# Antibody substitutions against a 4Fe-4S single cluster protein

The target is a 4Fe-4S single cluster protein from the Terrabacteria group.

Target sequence (residues cited without a prefix): MSAGGTALHVDWTRCRGRGLCTELFAERLARDEWGYPIARDGSGTRDVPVLPGERDAAADAVAMCPLQALRLVER

Starting antibody Fv (heavy chain H: and light chain L:, each numbered sequentially): VH: QVQLVQSGPEVKKPGTSMKISCKASGFTFTVRVVQWVRQARGQRLEWIGWILRRDGRTNYAQKFQERVTITRDMSTSTAYMELSSLRSEDTAVYYCAARTSLGPDKDYWGQGTLVTVSS VL: DIQMTQSPSSLSASVGDRVTITCRASQSIDIYLNWYQQKPGRAPKLLIYAADSLASGVPSRFSGSGSGTDFTLTISSLQPEDFATYYCQQLYSYPYTFGQGTKLEIK

This is the structural model for those sequences.
């Protein structure tokens, strides 16, 4: 899966905490008290691990972000 | 690109249901979300809800929650919107719109379907 | 629901004019605002997303500005194909409400 792996990158200079991504990728993302996406496993503040089976849901979050603050990155 | 083609116009009596199809063609694998919007003659656009292609999850405007069902068929790349207990105020052009993995800077709209509810 | 109010409801302008249309939200929506163009009998077309970002293929004479509750769509030099109705839409919270529209007509 990730000898580099896929991550959902949050551009914190663009994100405004609307939280649409947490509705589209709810299995991995939650909203913090300010509305910003955080990983449900508590791991990430900007790069959220994405398992191979989760790539479509992460792509949904990227596609629907009106501020284009999200992108999938490979490592 | 993606193209959305909707089913044809319908004339319905009050109290009945209508169901509109919205078939995607082109780069259908990029379609992530289908939304539904309506517009009565001379009125503003009104958001109804959306469906995620992947798992069929939906979100509806509260106004429509009791009467609307949005579904999709993965094998035909088609989304459907059904509205029950029709009233004359449901007369409108209904649009589907897709969001793709290419991001929010481009959306794709169906041609619209006129539904007329008359007694 | 967040109410979106556009001003003016209609206006007449000449080719070459600078046109400004405003949209006001009943509560802050930050920059989660789209602008659409709609011609009669046609589906809406996305012009601006995130308050100020041009959608793909949209001419640079269109621009958006604003944040919070007050937003502006500007056409810097009106072209014949720009006569249409313009709608704003908030995408901050469900339901994603639209403004009532601004009809732009040729003078």
């Amino acid at each position: 899966m990730s000898a580099g792996g896929t991550a959902l990158h949050v551009d914190w200079t663009r994100c405004r905490g609307r939280g649409l991504c947490t509705e589209l990728f709810a299995e991995r993302l939650a909203r913090d008290e300010w509305g910003y996406p955080i990983a449900r496993d508590g791991s990430g503040t900007r790069d959220v691990p994405v398992l191979p089976g989760e790539r479509d849901a992460a792509a949904d979050a990227v596609a629907m972000c009106p501020l284009q603050a999200l992108r999938l990155v490979e490592r | 690109q993606v193209q959305l083609v909707q089913s044809g116009p319908e004339v319905k009596k009050p109290g009945t249901s209508m169901k509109i199809s919205c078939k995607a063609s082109g780069f259908t694998f990029t379609v992530r979300v289908v939304q539904w919007v309506r517009q009565a003659r001379g009125q503003r656009l009104e958001w109804i809800g959306w469906i995620l292609r992947r798992d069929g999850r939906t979100n509806y405007a509260q106004k429509f929650q009791e009467r609307v069902t949005i579904t999709r068929d993965m094998s035909t790349s088609t989304a459907y919107m059904e509205l029950s207990s029709l009233r004359s105020e449901d007369t409108a052009v209904y649009y589907c719109a897709a969001r793709t993995s290419l991001g929010p800077d481009k959306d794709y709209w169906g041609q619209g379907t006129l539904v007329t509810v008359s007694s | 629901d967040i109410q979106m109010t556009q001003s003016p409801s209609s206006l007449s302008a000449s080719v070459g004019d600078r046109v400004t249309i405003t949209c006001r939200a009943s509560q802050s929506i930050d920059i989660y605002l789209n602008w659409y163009q709609q011609k009669p009998g046609r589906a809406p077309k996305l012009l601006i997303y995130a308050a100020d970002s041009l959608a793909s293929g949209v001419p640079s004479r269109f621009s958006g500005s604003g944040s919070g509750t007050d937003f502006t769509l500007t056409i810097s030099s009106l072209q014949p194909e720009d006569f249409a109705t313009y709608y704003c839409q908030q995408l901050y919270s469900y339901p994603y409400t639209f403004g009532q529209g601004t009809k732009l007509e040729i003078k």

All structures and binding outcomes here are computer predictions, not measurements.

## Variant 1

What happens when H:p.Val33Ala in CDR-H1 is paired with H:p.Arg54Ser in CDR-H2?

Result: The pair is computed to be favorable and becomes the baseline. H:Ala33 rests against Met64, as valine did. H:Arg54 lay against Asp56 and Ala57, whereas serine keeps the Asp56 contact and hydrogen-bonds to Asp60 through both backbone and side chain. A short polar residue may fit this acidic helix better, though neither substitution is tested alone.

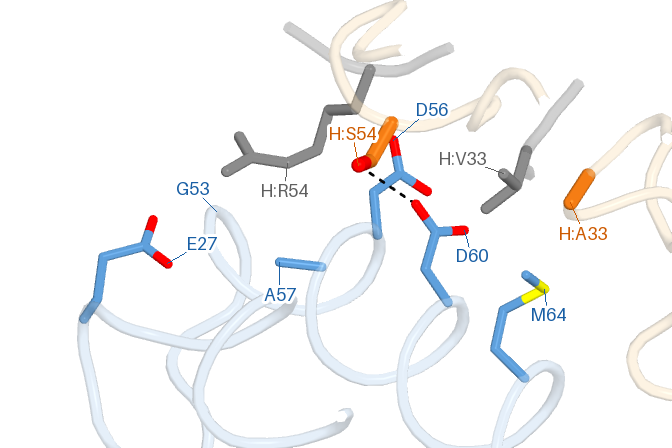
H:p.Arg54Ser and H:p.Val33Ala near Asp56, Asp60 and Met64, with old side chains gray, new ones orange and target residues blue. Dashes in these pictures mark polar contacts in a single prediction; a bond that most other predictions lack is treated as absent in the text.

## Variant 2

What does an acidic residue do in CDR-L3, with L:p.Ser93Glu?

Result: The variant ranks about level with the baseline, which stays. Serine and glutamate both merely graze Arg18, and no salt bridge forms despite the opposite charges.

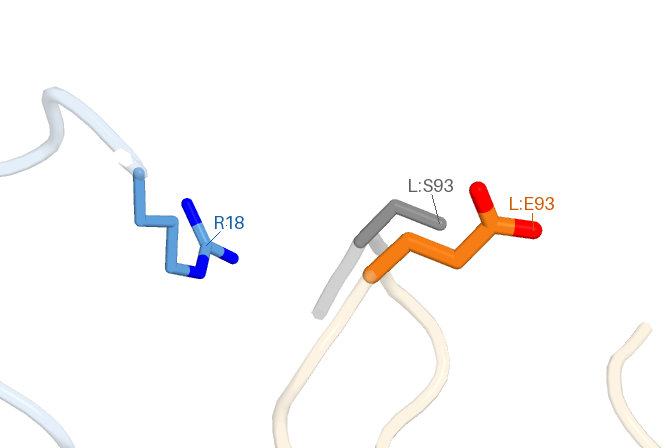
L:p.Ser93Glu beside Arg18.

## Variant 3

How do H:p.Thr100Val in CDR-H3 and L:p.Tyr96Arg in CDR-L3 fare together?

Result: They are expected to hurt and are dropped. Position H:100 only brushes Ala63 with either residue. L:Tyr96 hydrogen-bonded to Arg18, while arginine just skims Leu20, Met64 and Pro66. Contacts also disappear between H:Arg99 and Met64, H:Pro104 and Gln68, and L:Asp30 and Arg16. Trading a hydrogen bond for a like charge near Arg18 is a plausible cause.

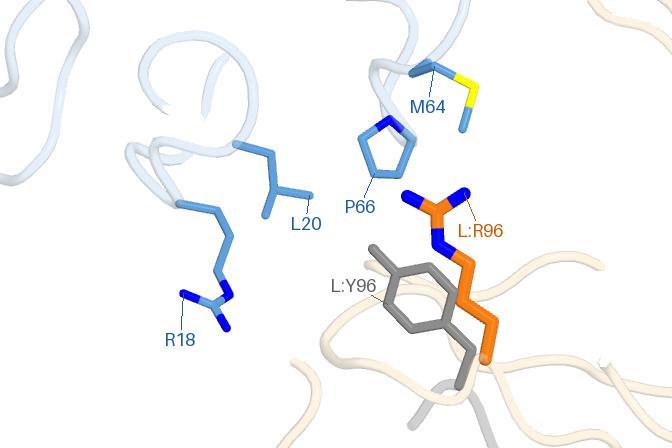
L:p.Tyr96Arg among Arg18, Leu20, Met64 and Pro66.

## Variant 4

What follows from two smaller side chains, L:p.Tyr32Leu in CDR-L1 and L:p.Leu91Ser in CDR-L3?

Result: The pair is computed to be neutral, so the baseline holds. L:Tyr32 lay against Arg16, Arg18, Pro66 and Leu67 and hydrogen-bonded to the Arg18 backbone. Leucine gives up that bond and the Arg16 contact. L:Ser91 loses leucine's backbone hydrogen bond to Arg18 and most of its contact with Pro66. Either these interactions matter little or the substitutions offset each other.

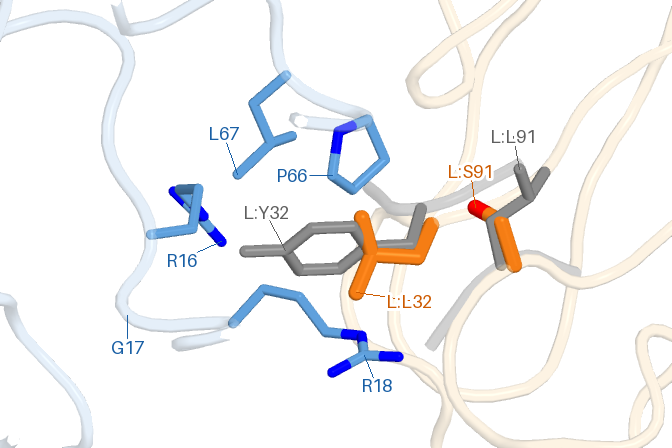
L:p.Tyr32Leu and L:p.Leu91Ser near Arg16, Arg18, Pro66 and Leu67.

## Variant 5

How does the same CDR-L1 position respond to L:p.Tyr32Arg?

Result: This variant ranks far lower and is discarded. No reliable binding arrangement emerges, so there are no new contacts to read. Tyrosine's site is flanked by Arg16 and Arg18 and includes nonpolar Pro66 and Leu67, probably a poor home for a positive charge.

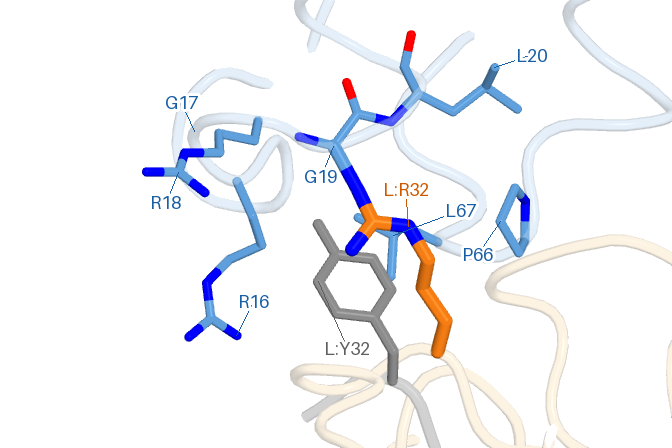
L:p.Tyr32Arg with Arg16, Arg18, Pro66 and Leu67.

## Variant 6

What about combining H:p.Leu52Ser, H:p.Ser101Gly, L:p.Asp30Tyr and L:p.Leu91Arg?

Result: The set is computed to be strongly unfavorable and is not kept. The complex can no longer be placed with confidence. In the baseline, H:Leu52 in CDR-H2 covers Leu24 and Met64, L:Asp30 in CDR-L1 forms a salt bridge with Arg16, and L:Leu91 meets Arg18 and Pro66. H:Ser101 hardly reaches Ala63. Lost nonpolar contact, a lost charge pair or repulsion from Arg18 could each contribute.

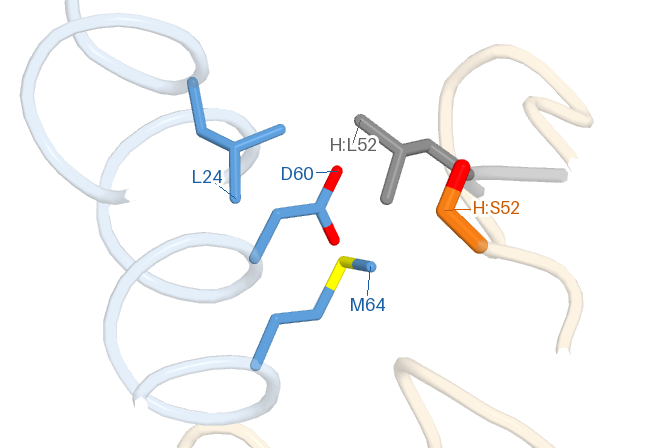
H:p.Leu52Ser near Leu24, Asp60 and Met64.

## Variant 7

Where do the nonpolar substitutions H:p.Ala33Val, L:p.Ile31Val, L:p.Tyr32Trp and L:p.Leu91Val lead?

Result: Together they rank lower, leaving the baseline in place. H:Val33 still meets Met64, but L:Val31 loses Leu67 and L:Val91 loses Pro66. L:Trp32 retains tyrosine's neighbors without its hydrogen bond. Elsewhere, H:Trp50 gains Leu20, H:Pro104 gains Pro66 and L:Tyr94 bonds to Glu23, while H:Leu52 slips off Met64 and L:Asp30 packs less against Arg16. The fit seems to shift broadly, with no single cause identifiable.

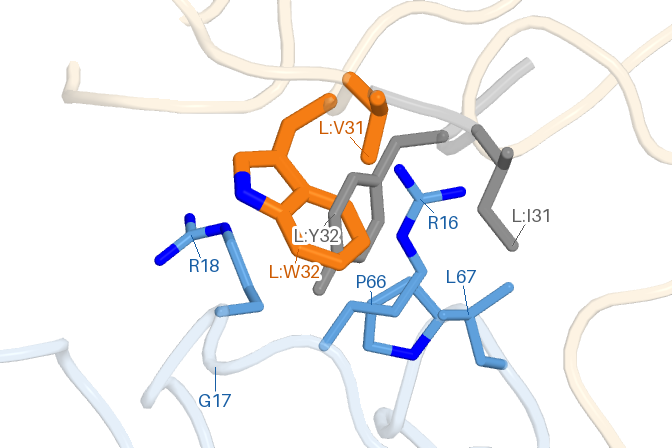
L:p.Tyr32Trp and L:p.Ile31Val near Arg16, Arg18, Pro66 and Leu67.

## Variant 8

What is the effect of removing a hydroxyl from CDR-L3, with L:p.Tyr94Phe?

Result: It is expected neither to help nor to hurt, and tyrosine stays. Tyrosine only skirted Arg18 and Leu20, whereas phenylalanine settles against Leu20. H:Pro104 gains a backbone hydrogen bond to Gln68, but H:Leu52 loses Met64, so gains and losses may cancel.

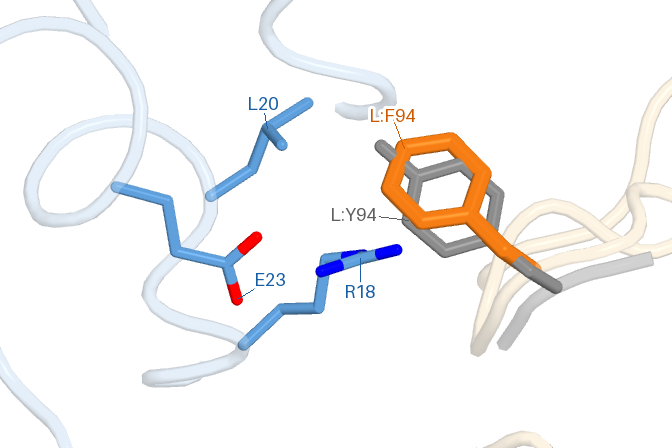
L:p.Tyr94Phe near Arg18, Leu20 and Glu23.

## Variant 9

What comes of replacing two alanines, through H:p.Ala33Ile and L:p.Ala50Ser?

Result: The pair is expected to hurt badly and is set aside. The prediction finds no dependable docking. H:Ala33 sat against Met64, and L:Ala50 in CDR-L2 against Leu67. Isoleucine may crowd the first site, or a hydroxyl may suit the second poorly.

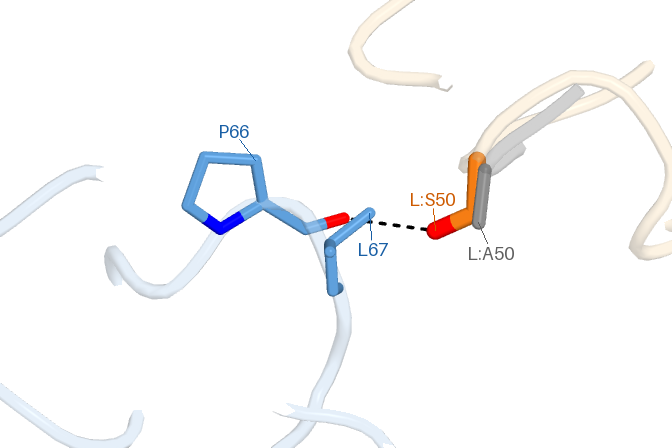
L:p.Ala50Ser beside Pro66 and Leu67.

## Variant 10

How does the antibody respond to H:p.Arg32Lys, H:p.Leu52Asp, L:p.Ser53Gly and L:p.Tyr92Trp?

Result: The combination ranks far lower and is dropped. Its position on the target is uncertain. Baseline H:Arg32, in CDR-H1, forms salt bridges with Asp56 and Asp60, bonds to the Asp56 backbone and lies along Ala59 and Ala63, a network lysine may not reproduce. Aspartate at H:52 would face nonpolar Leu24 and Met64. L:Ser53 only grazed Arg14, and L:Tyr92 held Arg18 through its backbone, so the heavy-chain substitutions are the likelier causes.

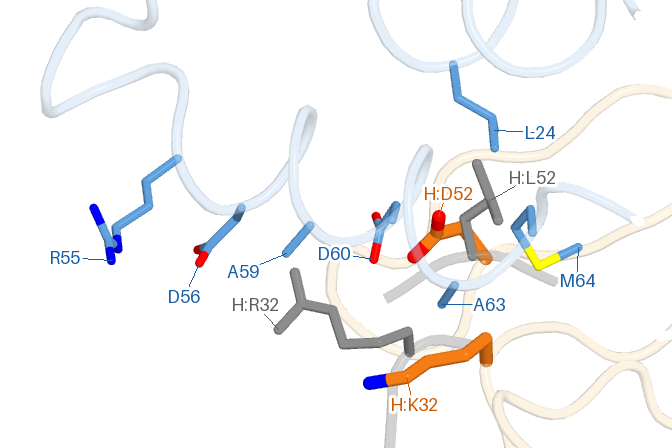
H:p.Arg32Lys and H:p.Leu52Asp near Leu24, Asp56, Asp60 and Met64.

## Variant 11

What does removing another CDR-L3 hydroxyl do, with L:p.Tyr96Phe?

Result: The substitution is computed to be unfavorable, so tyrosine remains. The hydrogen bond to Arg18 gives way to a faint contact. H:Arg53 gains a salt bridge to Asp56, H:Arg99 reaches Ala63 and H:Pro104 reaches Pro66, but these do not compensate. Since only the hydroxyl is removed, its bond to Arg18 probably matters.

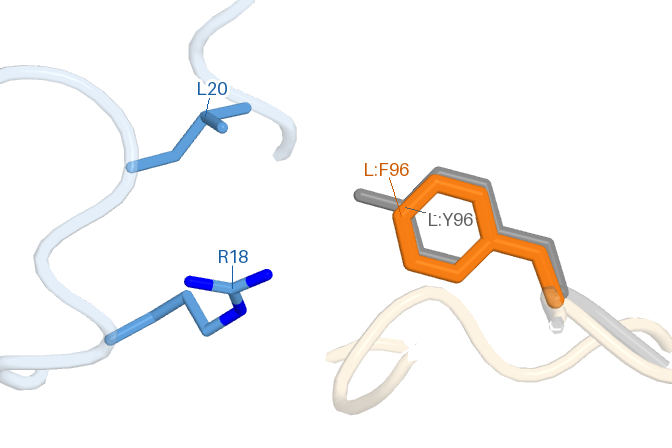
L:p.Tyr96Phe near Arg18 and Leu20.

## Variant 12

How does a small branched residue fare in CDR-L1, with L:p.Tyr32Val?

Result: It ranks higher and becomes the baseline. Valine keeps Pro66 and Leu67 while giving up tyrosine's contacts with Arg16 and Arg18, hydrogen bond included. The contacts alone do not explain the gain. A compact nonpolar group may cover this patch without crowding the arginines, which would be consistent with the leucine, tryptophan and arginine variants.

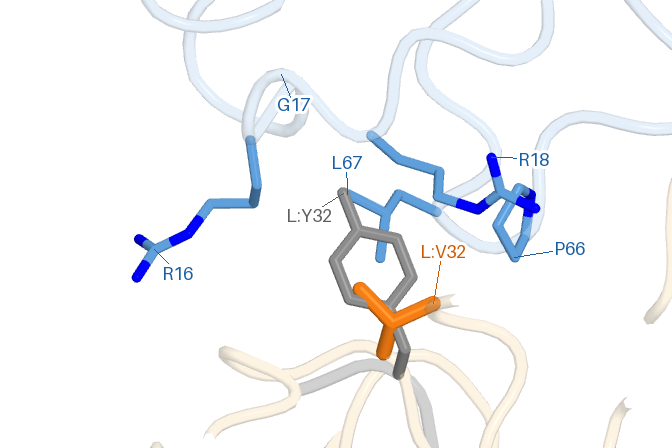
L:p.Tyr32Val with Arg16, Arg18, Pro66 and Leu67.

## Variant 13

What happens with H:p.Phe29Pro, H:p.Arg99Ser, H:p.Lys106Tyr and L:p.Tyr92Ala together?

Result: The set is expected to help, and all four enter the baseline. Positions H:29 and H:106 make no lasting target contact before or after. In CDR-H3, H:Ser99 meets Ala63 where arginine met Met64. L:Ala92 preserves the backbone hydrogen bond to Arg18, which needs no ring. Altered loop shape or reduced positive charge might contribute, but the contacts single out no cause.

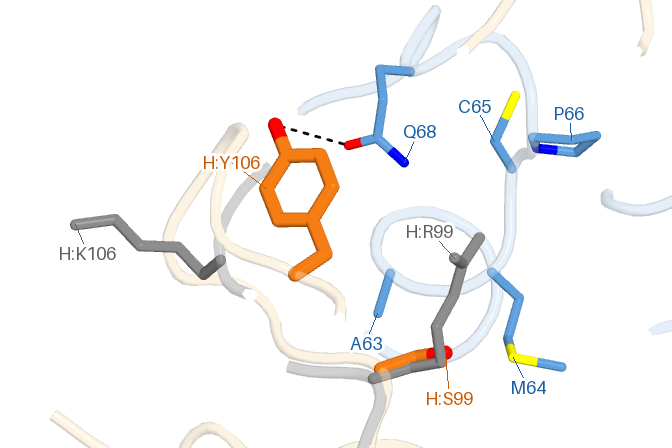
H:p.Arg99Ser and H:p.Lys106Tyr with Ala63, Met64, Pro66 and Gln68.

## Variant 14

What does a smaller, polar residue do in CDR-H2, with H:p.Trp50Asn?

Result: The substitution is computed to be strongly unfavorable and is discarded. No trustworthy complex is predicted. Tryptophan lay across Leu24 and Met64, and asparagine probably cannot replace that broad nonpolar surface.

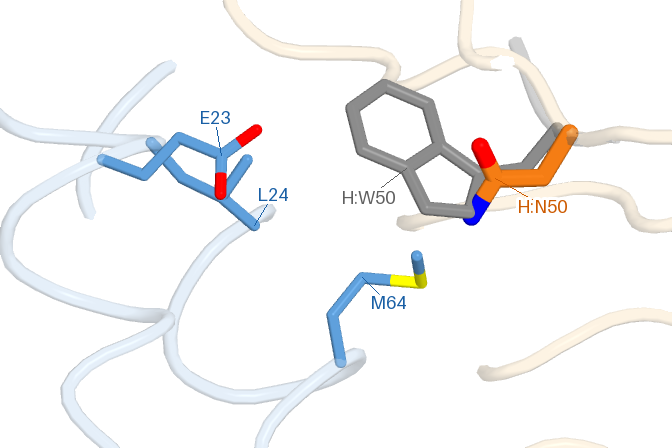
H:p.Trp50Asn, laid onto the baseline's pose, near Glu23, Leu24 and Met64.

## Variant 15

How do H:p.Arg53Trp, L:p.Asp30Asn, L:p.Ala50Val and L:p.Tyr96Leu act together?

Result: The variant ranks far lower, and the baseline stands. L:Asn30 touches Arg16 without the salt bridge, and L:Leu96 loses the hydrogen bond to Arg18. L:Val50 still meets Leu67, while H:Trp53 lacks even arginine's slight contact with Asp60. H:Arg32 also packs less against Asp60, H:Ser54 loses its backbone bond to it, and H:Ser99 leaves Ala63. Weakened polar contacts on both chains probably add up.

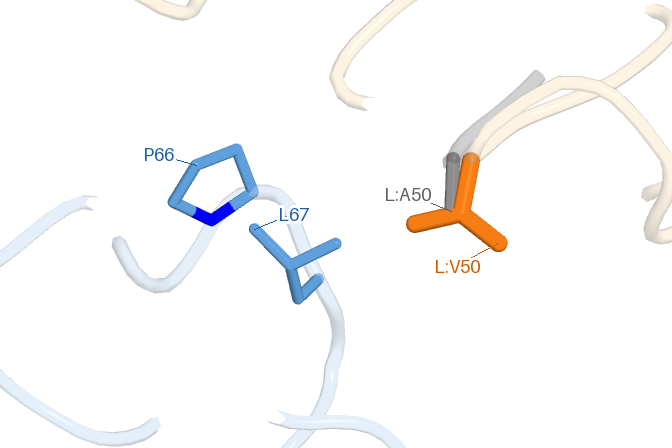
L:p.Ala50Val beside Pro66 and Leu67.

## The resulting design

The overall best is variant 13, which also carries the substitutions from variants 1 and 12. It ranks far higher than the start, and its predicted interface is confident.

Final sequence: VH: QVQLVQSGPEVKKPGTSMKISCKASGFTPTVRAVQWVRQARGQRLEWIGWILRSDGRTNYAQKFQERVTITRDMSTSTAYMELSSLRSEDTAVYYCAASTSLGPDYDYWGQGTLVTVSS VL: DIQMTQSPSSLSASVGDRVTITCRASQSIDIVLNWYQQKPGRAPKLLIYAADSLASGVPSRFSGSGSGTDFTLTISSLQPEDFATYYCQQLASYPYTFGQGTKLEIK

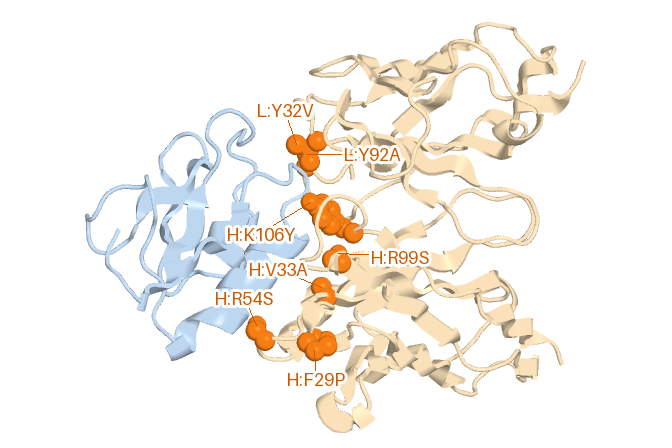
The whole final complex, with the target pale blue, the binder pale orange and side chains that differ from the start as orange spheres.

## What the target wants from a binder

On the target's helices, the predictions favor arginine at H:32 and a short polar residue at H:54 facing Asp56 and Asp60. Leu24 and Met64 suit nonpolar cover from H:Trp50 and H:Leu52, with a small residue at H:33 beside Met64. H:Arg57 and L:Tyr94 add hydrogen bonds around Glu23. Of these heavy-chain positions, only H:50 is tested alone.

On the target's loops, the predictions favor an acid at L:30 for Arg16, and the L:Tyr96 hydroxyl plus the L:91 and L:92 backbone for Arg18. Pro66 and Leu67 suit compact nonpolar residues, most clearly L:Val32, supported by L:Ile31, L:Ala50 and L:Leu91.

The predictions disfavor positive charge near Arg16 and Arg18, polar replacements over Leu24 and Met64, and loss of the L:Tyr96 hydroxyl. Bulk at H:33 is also suspect, though it appears only alongside other substitutions.